# Mutating a minibinder against an AB hydrolase-1 domain

The target was an AB hydrolase-1 domain-containing protein from the Terrabacteria group.

Target sequence: MALRDTSRLICGLVLINAAGIQVEGHPVVDVATLKPDELSALSFHNPAAFRVDPATITPEQVELRKANLRTLYVYDQGQGMGDLKLRRRLRRVSIPVLVVWGESDRVIDPEYGRAYAQAFPNARFELIPEAGHLPHIEQPERLLPLVRGFAISSRTTV

Starting binder: QDFFFPFDIVIAVFRDPDGEDPDFRPLVFQPPGDGRFRGEYLDEEDGRFREITRDDPLRDRFRPLFDEERPRFNLLDFILDLLQ

Structure prediction before any mutation:
């Protein structure tokens, strides 16, 4: 089937501030209960630089946020952004993995990310300084070379 | 302006199916608000995620994934099904 044929082409994975496992003592913040200013304060190293003027938010953006939150609940199935069985599956992932985390992430703290990397047999963990939960927005100049370098390296691994 | 998230960002690194070098096209697989997977790619020039359009060859390559309406607990778990 087409998915199996495509899976033979995957030679590396990158996780960026990703949820999915449970790490004792490091819960994922329940973002659905937060006001926008609260979410921004937890998400960014420098929230002021990335604050969206409420007057510029369109009705389409509001509906997209609501839709994403509804999808998150379906995806999580009410288990608080963690899946205990996922951790066991990670041990069978033999391809290289890069786990990247914004150092200032307070939605999912970096120690959660470090534990995530330790769950894979072949993973590397990297912190992005001066970035929170969205390092691709806050520090793209630090993130992109890491991802590019990893992608090049992983394609040469047999 | 890309108003994000807070979702998993998982990027798959691919080999080039027509050559010997993997095609480096970092993909983000996010659940969209309509209950289907939404595919984006990371634009290396400005660091922004941009939607993979319907006609993009990347979308055809992963069409069954983008047609799924009921993802598992998280996006990584779904990608792991592909690998195992």
């Amino acid at each position: 089937m087409a998915l199996r044929d495509t899976s033979r082409l995957i030679c590396g994975l990158v996780l960026i501030n990703a949820a999915g496992i449970q790490v004792e003592g490091h819960p994922v913040v329940d973002v659905a209960t937060l006001k926008p200013d609260e979410l921004s304060a937890l998400s960014f190293h420098n929230p002021a630089a990335f604050r969206v003027d409420p007057a510029t938010i369109t009705p389409e953006q509001v509906e997209l946020r609501k839709a994403n939150l509804r999808t998150l609940y379906v995806y999580d199935q009410g288990q608080g952004m963690g899946d205990l069985k996922l951790r066991r599956r990670l041990r069978r992932v033999s391809i290289p993995v890069l786990v990247v985390w914004g150092e200032s992430d307070r939605v999912i703290d970096p120690e959660y990310g470090r534990a995530y990397a330790q769950a894979f047999p072949n993973a590397r963990f990297e912190l992005i300084p001066e970035a929170g939960h969205l390092p691709h927005i806050e520090q793209p100049e630090r993130l992109l070379p890491l991802v590019r370098g990893f992608a090049i390296s992983s394609r040469t691994t047999v | 302006q890309d108003f994000f998230f807070p979702f998993d960002i998982v990027i798959a690194v691919f080999r080039d199916p027509d050559g010997e070098d993997p095609d480096f096209r970092p993909l983000v697989f996010q659940p969209p608000g309509d209950g289907r997977f939404r595919g984006e790619y990371l634009d290396e020039e400005d660091g922004r995620f941009r939607e993979i359009t319907r006609d993009d060859p990347l979308r055809d390559r992963f069409r069954p994934l983008f047609d799924e309406e009921r993802p598992r607990f998280n996006l990584l778990d779904f990608i792991l099904d592909l690998l195992q």

All structures and outcomes here were predicted by a model, not measured.

## The first strand and nearby loops

The first step combined binder mutations V13I and L83I. In the first strand, V13 lay against target C11, G12, F150 and A151, while L83, in the last helix, touched target I10 and I95. The pair was predicted to strengthen binding greatly and became the reference, the design to build on and compare against. I13 kept its contacts and added target R155, and I83 traded target I10 for L13. Isoleucine may have filled either site better.

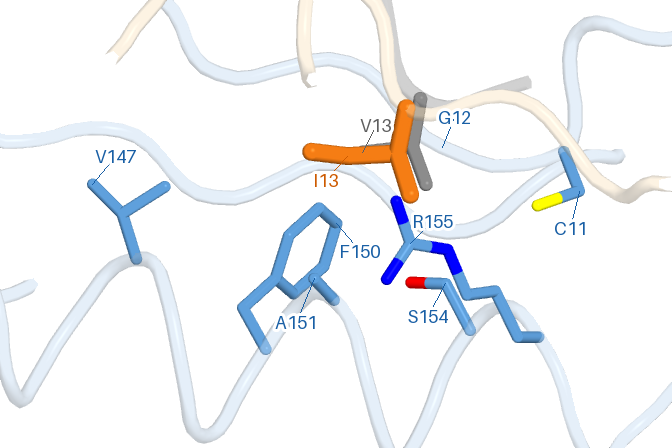
V13I (old side chain gray, new orange) with target residues in blue, including C11, F150, A151 and R155. In every panel, a dashed line is a polar contact in that particular model; some don't hold up in repeat predictions, and the text doesn't count them.

Next came the loop mutations Q1I and R15F. Q1 had only grazed the target, whereas R15 made a backbone hydrogen bond with target L9 and rested on C11. This variant was expected to be a much weaker binder and was dropped. It could not be placed reliably on the target, so no contacts were available to explain the loss.

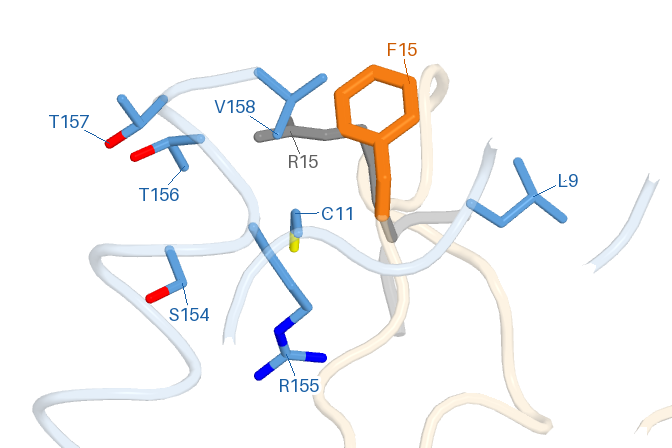
R15F with target L9, C11, S154 and R155.

D2N changed a loop residue that brushed target L39 and R65, and F14L a strand residue lying on target L9 and I10. Predicted binding was essentially unchanged, and the reference stayed. L14 lost target L9 but kept I10 and a backbone hydrogen bond to R155, while binder F62 picked up L9. The ring at position 14 seemed dispensable.

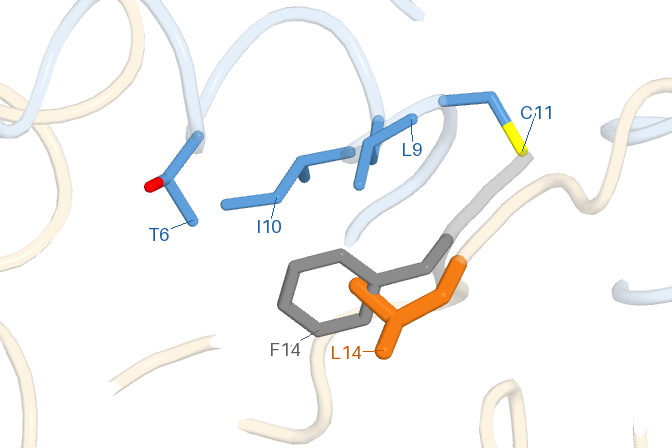
F14L beside target L9 and I10.

## Aromatic contacts and the outer strands

F4E was paired with F49W. Loop residue F4 had lightly touched target L39, R65 and L69, and F49, in the fourth strand, sat against target H136. Together they were predicted to impair binding severely, and neither was kept. E4 only skimmed target R65 and L134, and W49 had little contact with H136. The larger ring may have fitted poorly, or the new charge may have been costly.

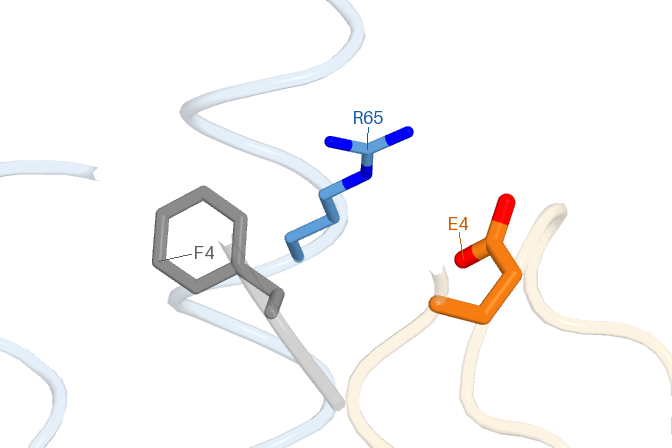
F4E near target R65, with the old binder laid onto the new pose.

F49L altered the same contact with target H136, alongside L82F in the last helix, where leucine had touched target L3 and S7. The prediction was for weaker binding, so the reference stood. L49 still reached H136 and F82 made a backbone hydrogen bond with S7, but the leucine's packing was gone and the binder shifted. Extra bulk at position 82 was one possible cause.

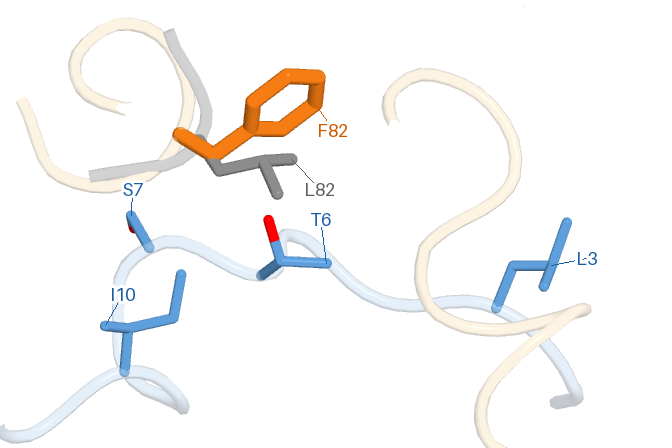
L82F among target L3, T6, S7 and I10.

The following step made R15S, at the contact with target L9 and C11, and L42Y, at a third-strand residue resting on target V147. Expected to be a far weaker binder, the variant was discarded. S15 preserved the L9 and C11 contacts, but Y42 moved to target L144 in a shifted pose, and binder I13 lost target R155. Tyrosine may have been too large, though a role for the arginine could not be excluded.

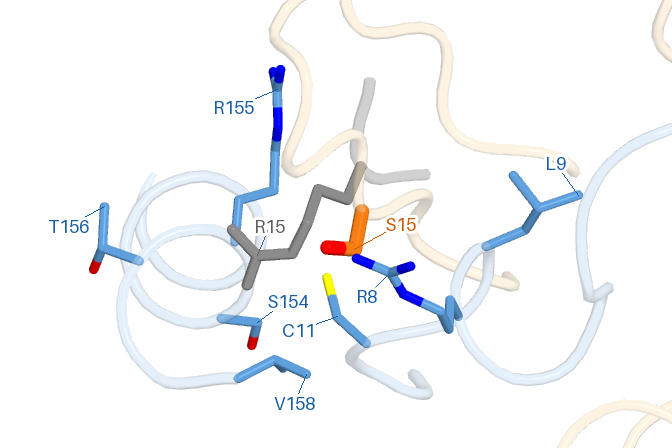
R15S with target L9, C11 and R155.

F5D replaced a loop ring nestled against target L39, S43 and H133, while G47S changed a fourth-strand glycine marginally touching target P140 and L144. These mutations were predicted to weaken binding sharply and were left behind. No dependable pose emerged. Putting a carboxylate where a hydrophobic ring had packed was a plausible cause, but losing glycine could also have strained the fold.

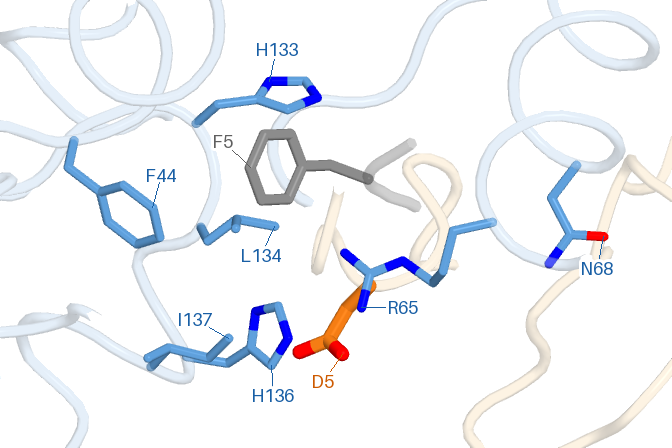
F5D with target F44, N68, H133 and L134.

E44L and R72D both lay in loops. E44 had been in faint contact with target L144, R148 and R155, and R72 had no consistent partner. The pair was predicted to improve binding and became the reference. L44 settled against target R148, while D72 remained free. Leucine may have suited the aliphatic stretch of that arginine, although the charge reversal at position 72 could also have contributed.

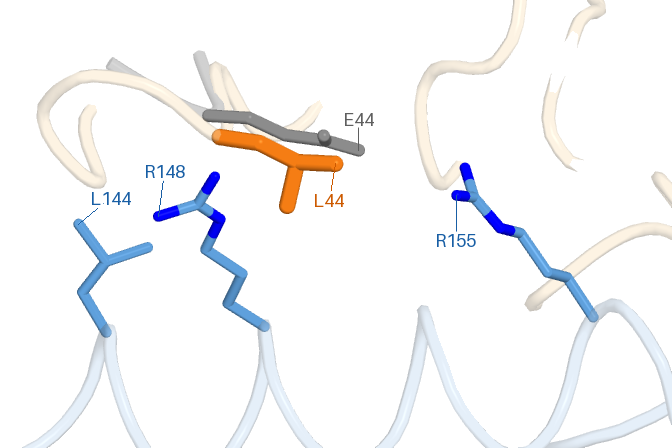
E44L beside target L144, R148 and R155.

## Around the binder's helices

A12G was tested with F62W. Strand residue A12 had just reached target G12 and L13, and loop residue F62 lay on target T6 and L9. This design was expected to be a weaker binder and was not kept. W62 held L9 but lost T6, and binder I13 stopped packing against target C11. Glycine might have loosened the strand, or tryptophan might have fitted less well.

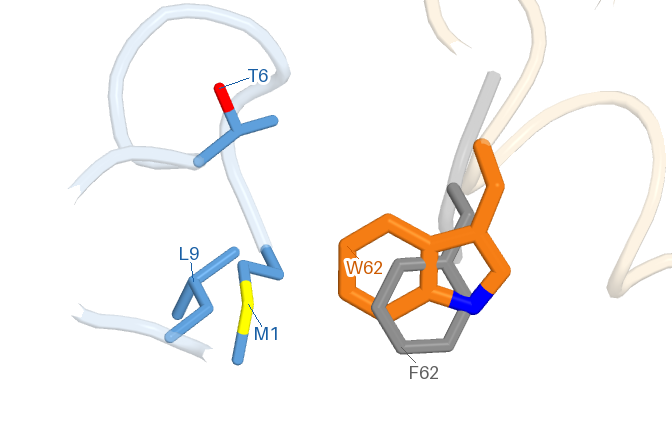
F62W with target M1, T6 and L9.

N74Q changed a loop residue touching target Y75, and L76I a last-helix residue touching target L86. They left predicted binding about level, and the reference was retained. Both new side chains kept the same partners, suggesting that these sites tolerated similar chemistry in a different shape.

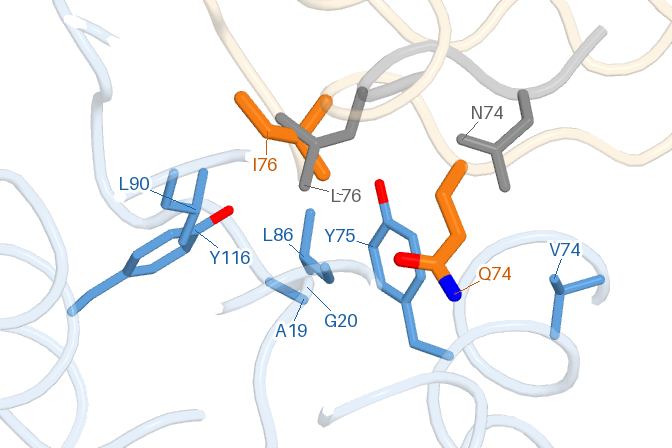
N74Q and L76I near target Y75, L86 and Y116.

## The strand pairing and the target's C-terminal helix

F14L was then combined with F24P. F14 had covered target L9 and I10, and loop residue F24 leaned on target A151 and R155. The result was expected to be a stronger binder and took over as the reference. Both new residues exchanged that packing for backbone hydrogen bonds to target R155, and binder R15 gained a bond to the backbone of target S154. Proline may have steadied the loop. The earlier neutral result with F14L pointed that way, but came from a different background.

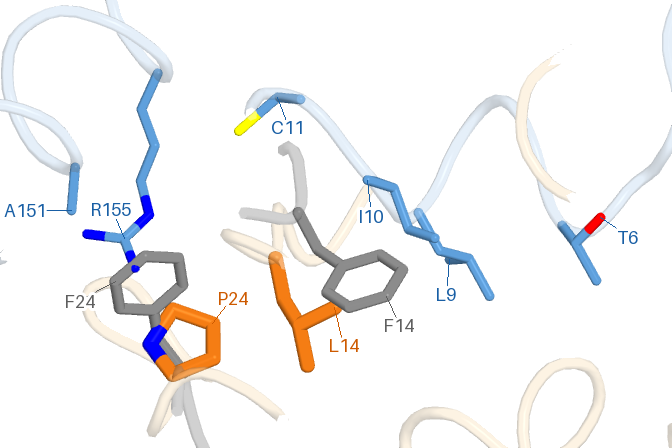
F14L and F24P with target L9, I10, A151 and R155.

I11E and R15P followed. Strand residue I11 had paired with the backbone of target V14 and touched V14 and I16, while R15 bonded to the backbones of target L9, S154 and R155. The combination was predicted to impair binding and was set aside. E11 kept V14 but lost I16, and P15 retained only its contact with target C11. Proline has no amide hydrogen to donate, and glutamate suits hydrophobic neighbors poorly, so either could have mattered.

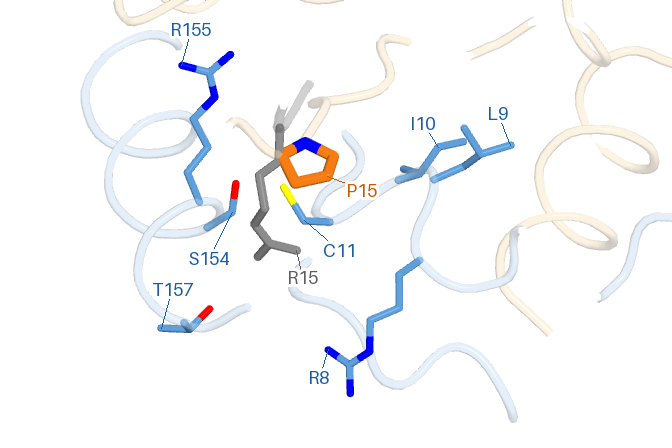
R15P with target L9, C11, S154 and R155.

Another step joined I11E, at the contact with target V14 and I16, to V10I, whose valine had grazed target L13, V14 and L15. Binding was predicted to weaken, leaving the reference in place. Binder I10 made firmer contact with target L15, but E11 again lost I16. As the mutation shared by both losses, glutamate was the likelier cause, though it was never tested alone.

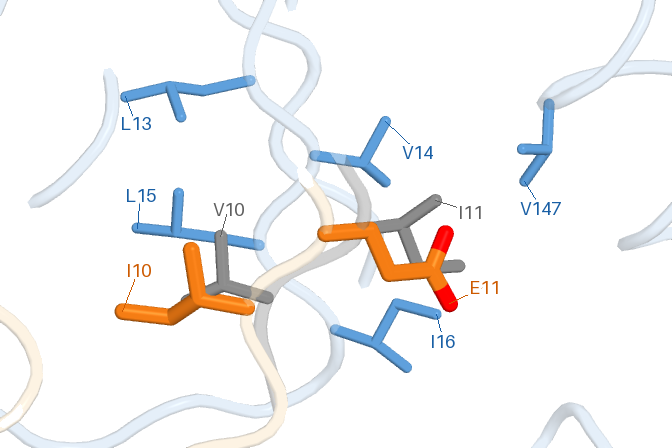
V10I and I11E along target L13, V14, L15 and I16.

## Loops at the rim

D46T and F73S altered two loops, where D46 had skimmed target P140 and L144 and F73 had rested on target V74. The variant was expected to be a weaker binder and went no further. T46 stayed peripheral, and S73 scarcely reached V74. Serine was probably too small and polar to replace the ring, although D46T may have shared responsibility.

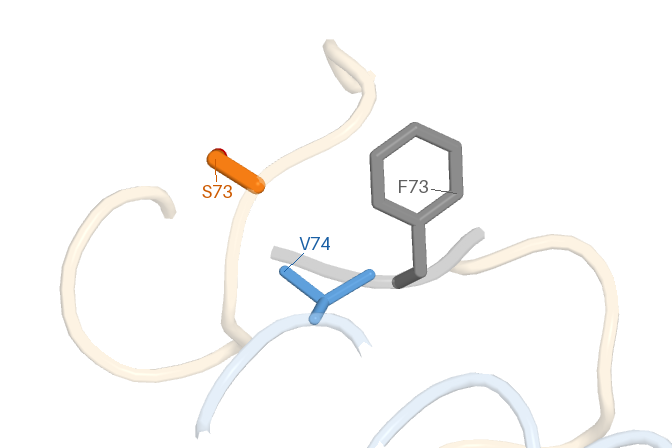
F73S near target V74, with the old binder laid onto the new pose.

D16P changed a loop residue with no lasting target contact, and E45R one that brushed target L144. They were predicted to impair binding greatly and were not adopted. P16 met target R155, R45 came near target R148, and binder F5 and F7 lost target S43 and V31, respectively. Charge repulsion or a constrained loop was possible, but the contacts did not clearly explain so large a loss.

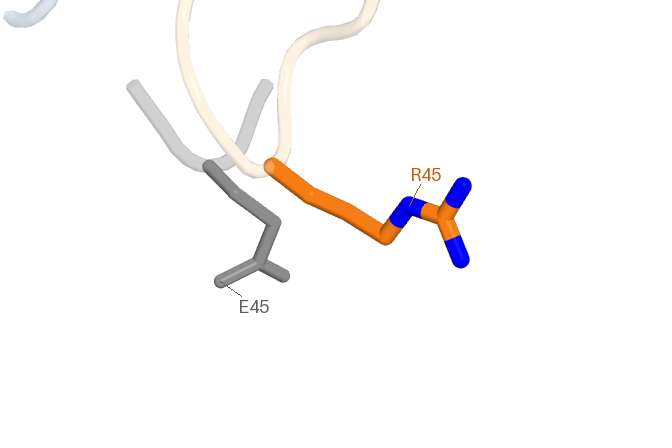
E45R, with no target residue close enough to be drawn.

## The whole interface

The best design carried V13I, F14L, F24P, E44L, R72D and L83I, and was expected to be a much stronger binder than the start.

Final binder: QDFFFPFDIVIAILRDPDGEDPDPRPLVFQPPGDGRFRGEYLDLEDGRFREITRDDPLRDRFRPLFDEERPDFNLLDFILDLIQ

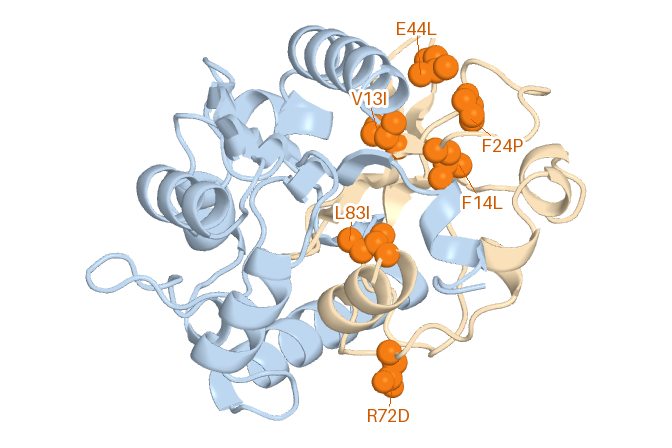
The final complex, with the target pale blue, the binder pale orange and side chains differing from the start as orange spheres.

The predictions favored a binder strand that paired its backbone with target C11 to I16 and carried branched hydrophobic side chains at binder positions 9, 11 and 13. Nearby, binder R15 and the backbone of P24 bonded to the end of the target's C-terminal helix. Phenylalanines at binder positions 5, 7, 49 and 73 covered the region around target H133, H136 and V74. Leucines at 42 and 44 met target L144, V147 and R148. The binder's last helix supplied aliphatic packing from positions 76, 80, 82 and 83, while its D77 and D81 formed salt bridges with target R89.

Because mutations came in pairs, lessons about single positions remained inferences. The predictions disfavored designs with acidic residues at binder positions 4, 5 or 11, larger aromatics at 42, 49, 62 or 82, serine at 73, or any tested replacement of R15. They also disfavored proline at 16 combined with arginine at 45, close to the target's own arginines.